# Amino acid replacements in a minibinder for an archaeal thioredoxin-like protein

The target was a thioredoxin-like fold domain-containing protein from Archaea.

Target sequence: MNVTFFKSKDCPQCPRAQQVLEETIEELGADISVRYVDISTQDGRIEALNSMVMNTPSLVVEEEVYGKDYLLDKSRLKEILAV

Starting minibinder: MESESEAEILIEILKAFLSFLQDELKQDEEEFIKKFKKNKTLYKNGKKFAKKVEKIAEESDPEYKKEIKEFAEQIIKILEKIEKAADENEEENQ

Structure prediction before any mutation:
Amino acid sequence: MNVTFFKSKDCPQCPRAQQVLEETIEELGADISVRYVDISTQDGRIEALNSMVMNTPSLVVEEEVYGKDYLLDKSRLKEILAV
Amino acid sequence: MESESEAEILIEILKAFLSFLQDELKQDEEEFIKKFKKNKTLYKNGKKFAKKVEKIAEESDPEYKKEIKEFAEQIIKILEKIEKAADENEEENQ
């Protein structure tokens, strides 16, 4: 399973969201590959546009965008990653 | 404050894509049409993004609304011009 995590430099919740994501993947024992995109870069901004990502932190799973409400809640994050 | 930060993110994304399109437009229009046909997904998603952000901005602070509208309208105008040109080329080849 491949997912994309969108972050930026001026994002206070991004470090915690990344920690929750990585802990959740470890707890699930899932073979999940995470690609990281920094939208503080030109290429990262274009990637965000192409994925319809409108803020950070965001996680894209199978073309669906999930925001901080999921990324700060392990229970909800487990639901979207367990498939 | 969070809504202000979110609007600034959207503005920066629009600016980045507008700059990308302007660089392509400065080249040859026929080359731009070829790139558009080869990578339709990016350009269609970019147009969709610009329209969606413009709609969201209607409920935003007037200053953010103005800036978003300026960038989004330029993006949409460029893409509609290239879409029309690409469609005309396909009709000619039929």

All structures and outcomes described here came from computational prediction, not from experiment.

## Round 1: Thr41Tyr

Thr41, in the binder's second helix, only grazed target Asn50. With Thr41Tyr applied, predicted binding was greatly reduced. No reliable bound arrangement emerged, perhaps because this edge of the interface had no room for an aromatic ring.

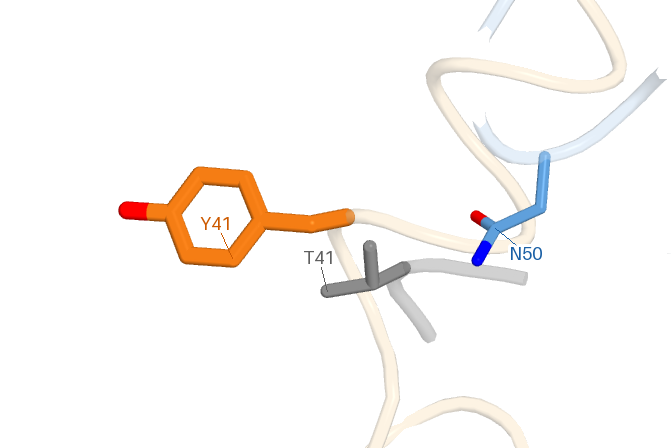
Thr41Tyr beside target Asn50, with the old side chain in gray, the new one in orange and target residues in blue. These views use one predicted model apiece and draw its polar contacts as dashes; only those that persist from model to model count as bonds in the text.

## Round 2: Glu6Val+Phe17Tyr+Leu42Met

In the binder's first helix, Glu6 rested against target Asn55 and Phe17 against target Leu49, while Leu42 of the second helix met target Asn50. The Glu6Val+Phe17Tyr+Leu42Met variant was predicted to lose much of its affinity. It could not be placed dependably on the target, and no single replacement could be blamed.

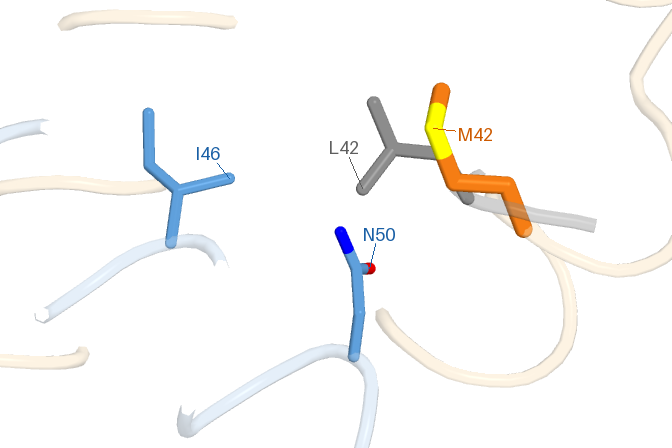
Leu42Met with target Ile46 and Asn50.

## Round 3: Leu42His+Phe49Met+Lys52Tyr

Along the binder's second helix, Leu42 touched target Asn50, Phe49 covered target Leu49, Met52 and Met54, and Lys52 lay against both methionines. The bottom line on Leu42His+Phe49Met+Lys52Tyr was far poorer predicted binding. The complex became uncertain. Losing an aromatic ring from that hydrophobic patch may have contributed, though either other replacement could have been responsible.

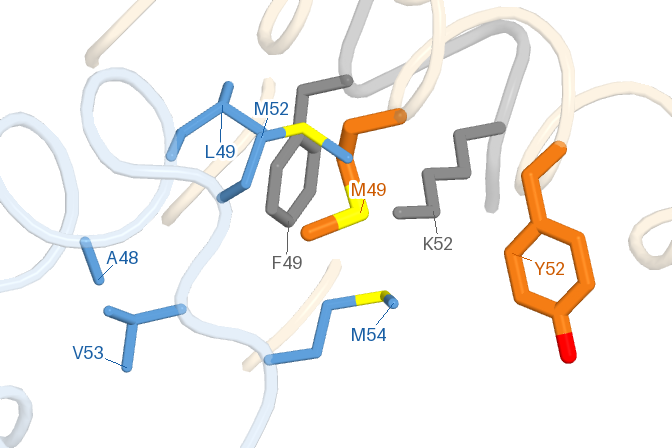
Phe49Met and Lys52Tyr with target Leu49, Met52 and Met54.

## Round 4: Leu42Lys

This replacement altered only binder Leu42, the neighbor of target Asn50. With Leu42Lys introduced, modelled affinity fell sharply. There was no convincing binding mode. The site, close to target Ile46, probably suited a compact hydrophobic side chain better than a long, charged one.

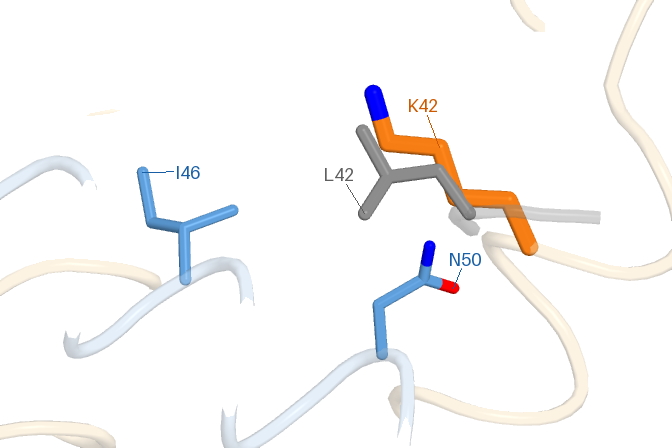
Leu42Lys, overlaid on the earlier design's pose, with target Ile46 and Asn50.

## Round 5: Ile9Val+Phe49Tyr+Ile56Val

Binder Ile9 brushed target Ile39, Met54, Asn55 and Thr56, and binder Ile56 brushed Met54. Binder Phe49 sat on target Leu49, Met52 and Met54. Here Ile9Val+Phe49Tyr+Ile56Val lowered predicted binding.

Tyr49 kept the ring's contacts and added a hydrogen bond to the backbone of target Val53. However, Val9 no longer reached target Asn55 or Thr56, and binder Asn45 packed less closely against target Asn50. Shortening two isoleucines may have cost more than the new bond supplied.

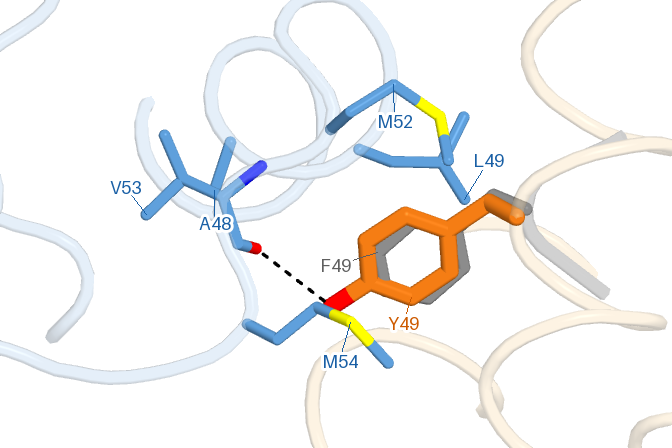
Phe49Tyr with target Leu49, Met52, Val53 and Met54.

## Round 6: Phe17Asp

Binder Phe17 made a hydrophobic contact with target Leu49. Carrying Phe17Asp, the binder was expected to bind far worse than the current lead, still the starting design. Its position on the target was unresolved. Aspartate likely both removed nonpolar packing and put a charge where nothing could compensate for it.

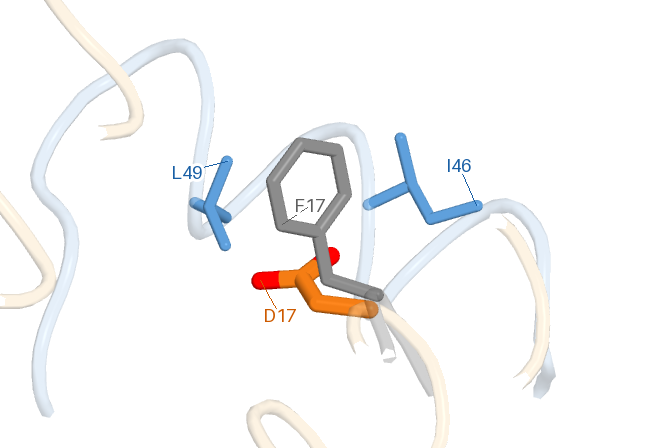
Phe17Asp, superimposed on the earlier design's pose, with target Ile46 and Leu49.

## Round 7: Glu6Gln

Glu6, near the start of the binder's first helix, leaned on target Asn55. With Glu6Gln applied, binding was predicted to be enhanced, and this variant became the current lead.

Gln6 kept the Asn55 contact, and binder Ser3 now settled against target Pro12. Glutamine preserves glutamate's shape without its charge, which may have let this acidic end of the binder sit more comfortably on the target.

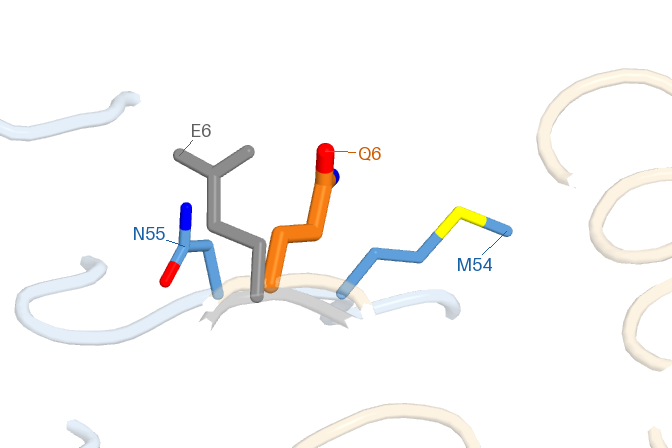
Glu6Gln with target Met54 and Asn55.

## Round 8: Ile9Phe+Leu10Ile+Leu14Met

In the current lead's first helix, Ile9 lay against target Asn55 and Leu10 against target Met54, while Leu14 had no consistent partner on the target. The Ile9Phe+Leu10Ile+Leu14Met variant was computed to lose a great deal of affinity.

Phe9 spread across target Ile39 and Val53 through Thr56, but Ile10 lost Met54, Met14 made no lasting contact, and binder Ser3 left target Pro12. The bulky ring may have displaced the helix, although the three effects could not be separated.

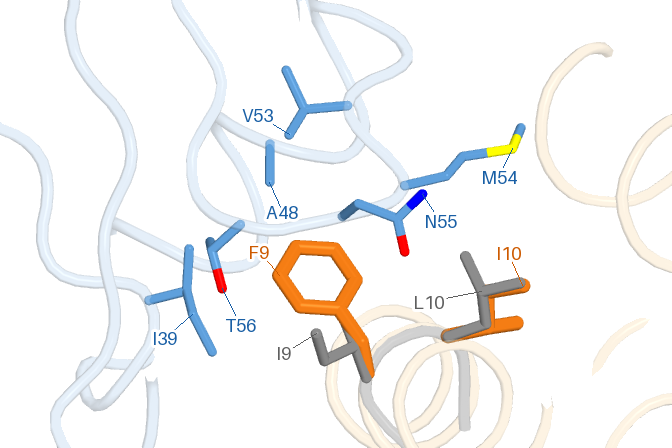
Ile9Phe and Leu10Ile with target Ile39, Val53, Met54, Asn55 and Thr56.

## Round 9: Asn89Leu

Asn89, in the binder's third helix, had no regular contact with the target. The verdict on Asn89Leu was improved predicted binding, so it joined Glu6Gln in the current lead.

Leu89 also stayed clear of the target, though binder Leu42 gained a contact with target Ile46. Leucine favors helices more than asparagine does and may have steadied the fold, but the contacts did not establish a cause.

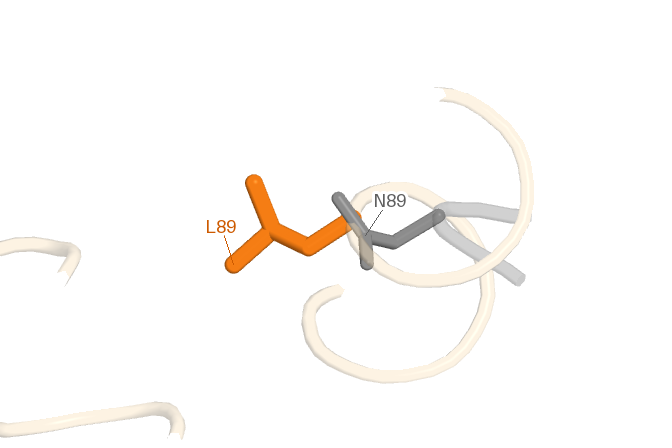
Asn89Leu, with no target residue near enough to be drawn.

## Round 10: Ile9Phe

Binder Ile9, which rested on target Asn55, was now replaced alone. With Ile9Phe introduced, modelled affinity fell.

The ring again reached target Ile39 and Val53 through Thr56. Hydrogen bonds appeared from binder Gln6 to the backbone of target Met54 and from the backbone of binder Ala16 to target Gln42, while binder Glu12 lost its packing on target Arg45. The ring possibly shifted the helix; a wider footprint did not mean a better prediction.

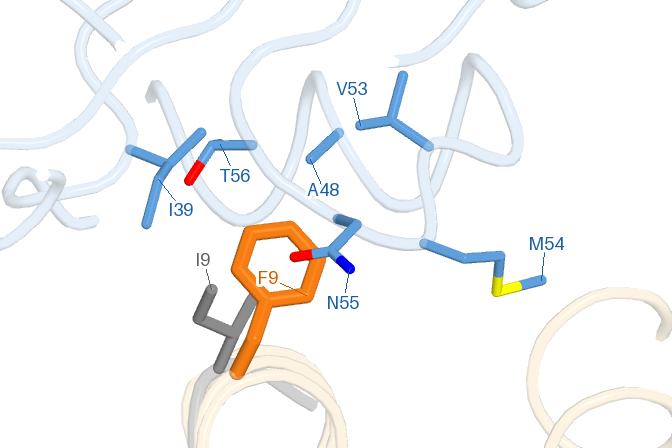
Ile9Phe with target Ile39, Val53, Met54, Asn55 and Thr56.

## Round 11: Met1Asn+Leu10Ile+Phe49Tyr

Binder Met1 had no stable target contact, Leu10 touched target Met54, and Phe49 covered target Leu49, Met52 and Met54. Here Met1Asn+Leu10Ile+Phe49Tyr raised predicted binding, and all three replacements entered the current lead.

Asn1 remained free, Ile10 held Met54, and Tyr49 added a hydrogen bond to the backbone of target Val53. Binder Ile13 gained target Ala48, and the backbone of binder Ala16 bonded to target Gln42. No replacement could take sole credit, especially as Leu10Ile and Phe49Tyr had each appeared in a less favorable combination.

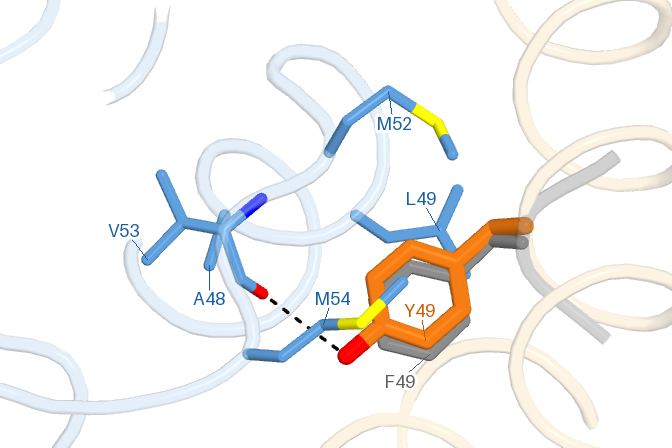
Phe49Tyr with target Leu49, Met52, Val53 and Met54.

## Round 12: Tyr49Arg

Binder Tyr49 lay over target Leu49, Met52 and Met54 and bonded to the backbone of target Val53. Carrying Tyr49Arg, the binder was expected to bind much more weakly than the current lead. No trustworthy complex was obtained. Arginine can donate hydrogen bonds, but its flexible, charged side chain was probably a poor cover for this hydrophobic patch.

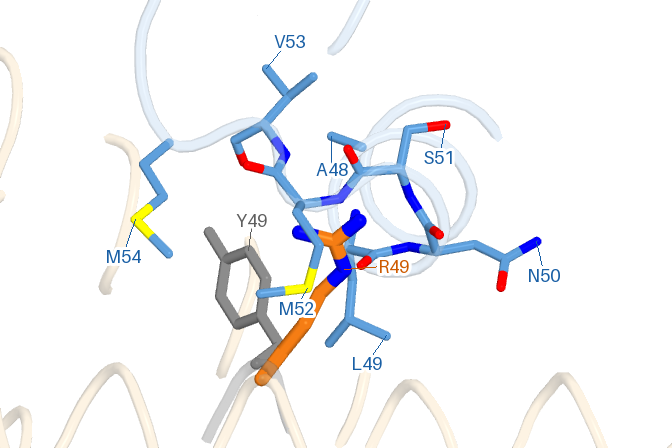
Tyr49Arg, laid onto the earlier design's pose, with target Leu49, Met52, Val53 and Met54.

## Round 13: Leu42Tyr+Asn45Asp+Val53Ile

On the binder's second helix, Leu42 touched target Ile46 and Asn50, Asn45 hydrogen-bonded to Asn50's side chain and backbone, and Val53 met target Met54. With Leu42Tyr+Asn45Asp+Val53Ile applied, predicted binding was severely reduced. The docking became unreliable. Aspartate lacks asparagine's hydrogen-bond donor, and the other two replacements added bulk, so any of them might have contributed.

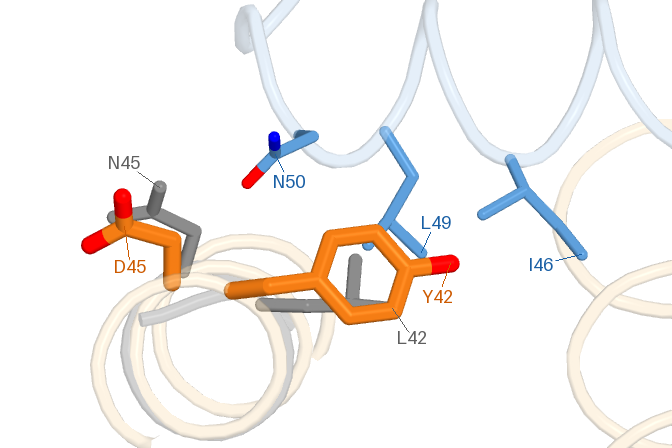
Leu42Tyr and Asn45Asp, overlaid on the earlier design's pose, with target Ile46, Leu49 and Asn50.

## Round 14: Ala16Asp

Ala16, in the binder's first helix, nestled against target Arg45, and its backbone bonded to target Gln42. The Ala16Asp variant was predicted to lose affinity by a wide margin.

Asp16 formed a salt bridge with Arg45 and touched Gln42, but the backbone bond disappeared. Binder Ile13 also lost target Ala48, and binder Phe20 lost target Ile46. The larger side chain seemingly pried the helices apart, a cost the salt bridge did not repay.

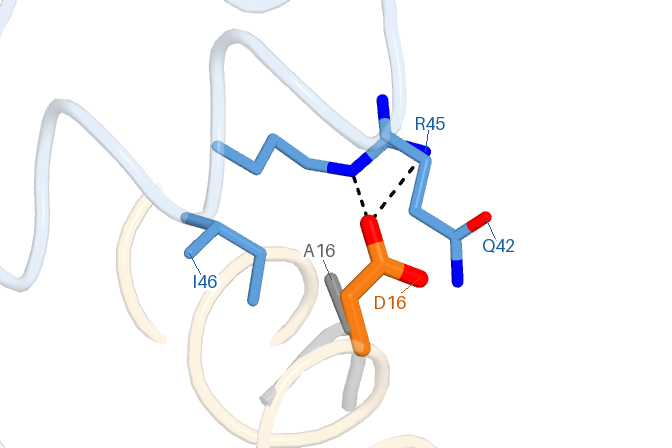
Ala16Asp with target Gln42, Arg45 and Ile46.

## Round 15: Glu12Leu+Ala16Asp+Ser19Glu

Binder Glu12 and Ala16 both lay against target Arg45, Ala16's backbone bonded to target Gln42, and binder Ser19 skimmed Gln42. The result for Glu12Leu+Ala16Asp+Ser19Glu was much poorer predicted binding.

Leu12 hardly reached Arg45, and Glu19 still only skimmed Gln42. Asp16 repeated its salt bridge, with the same contacts lost as before, although binder Ile9 gained target Ile39. Ala16Asp alone was likely enough to explain the decline.

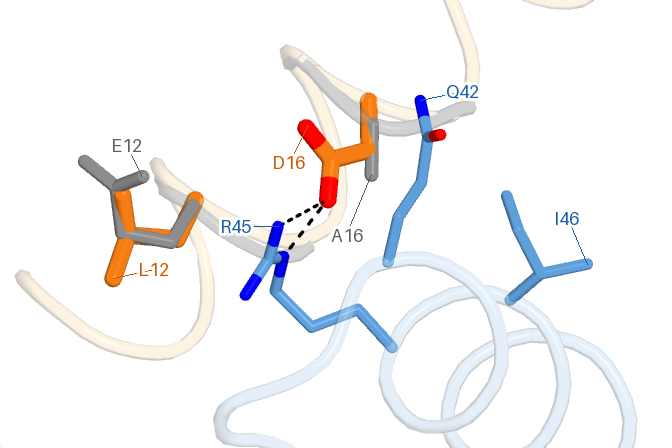
Ala16Asp and Glu12Leu with target Gln42, Arg45 and Ile46.

## Round 16: Leu14Met+Thr41Ser+Tyr49Phe

Binder Leu14 had no persistent target contact, Thr41 grazed target Asn50, and Tyr49 combined hydrophobic packing with its bond to target Val53. With Leu14Met+Thr41Ser+Tyr49Phe introduced, computed affinity held roughly steady, and the current lead was retained.

Met14 and Ser41 behaved like their predecessors. Phe49 gave up the hydrogen bond but still covered target Leu49, Met52 and Met54, suggesting that the ring mattered more than the hydroxyl.

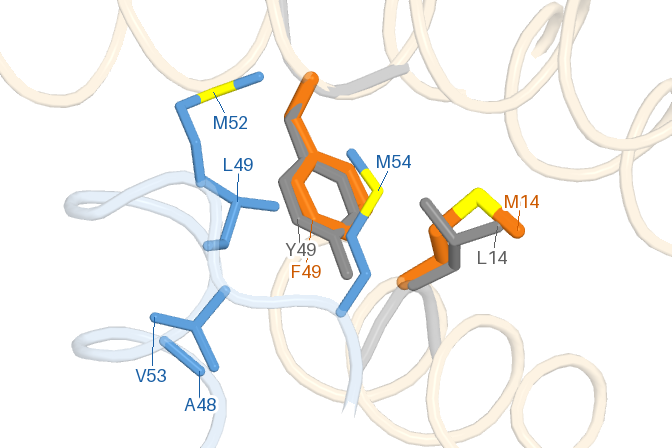
Tyr49Phe and Leu14Met with target Leu49, Met52, Val53 and Met54.

## Met1Asn+Glu6Gln+Leu10Ile+Phe49Tyr+Asn89Leu

The best design overall came from round 11. It had a confidently modelled interface and was predicted to bind far better than the starting design.

Final sequence: NESESQAEIIIEILKAFLSFLQDELKQDEEEFIKKFKKNKTLYKNGKKYAKKVEKIAEESDPEYKKEIKEFAEQIIKILEKIEKAADELEEENQ

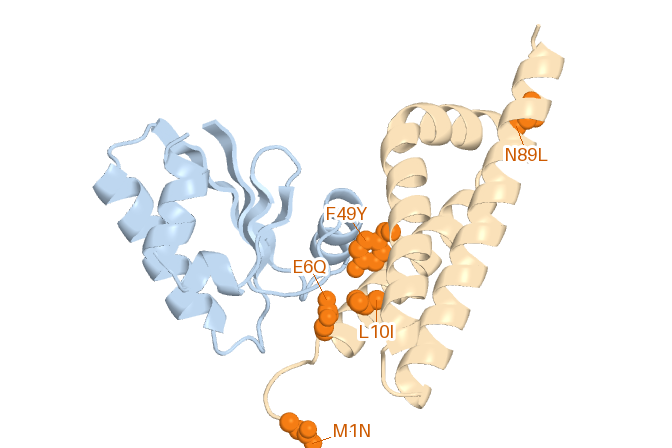
The whole final complex, with the target in pale blue, the binder in pale orange and side chains that differ from the start as orange spheres.

## What this target wants from a binder

The predictions favored two binder helices covering target Ile46, Leu49, Met52 and Met54 with largely hydrophobic side chains. In the first helix, these were Ile10, Ile13, Phe17 and Phe20. The second contributed Leu42, Val53, Ile56 and an aromatic ring at position 49, either tyrosine or phenylalanine, with Lys48 and Lys52 lying against the target's methionines.

Around that core, the preferred design had Asn45 hydrogen-bonding to target Asn50, neutral Gln6 and medium-sized Ile9 beside target Asn55, and small Ala16 against target Gln42 and Arg45. Leucine at binder position 89 helped without touching the target.

The predictions disfavored charges at binder positions 17, 42 and 49, aromatic bulk at 9 and 41, and aspartate at 16, even with its salt bridge. Conservative replacements that preserved the existing packing generally fared better than those that made new contacts at its expense.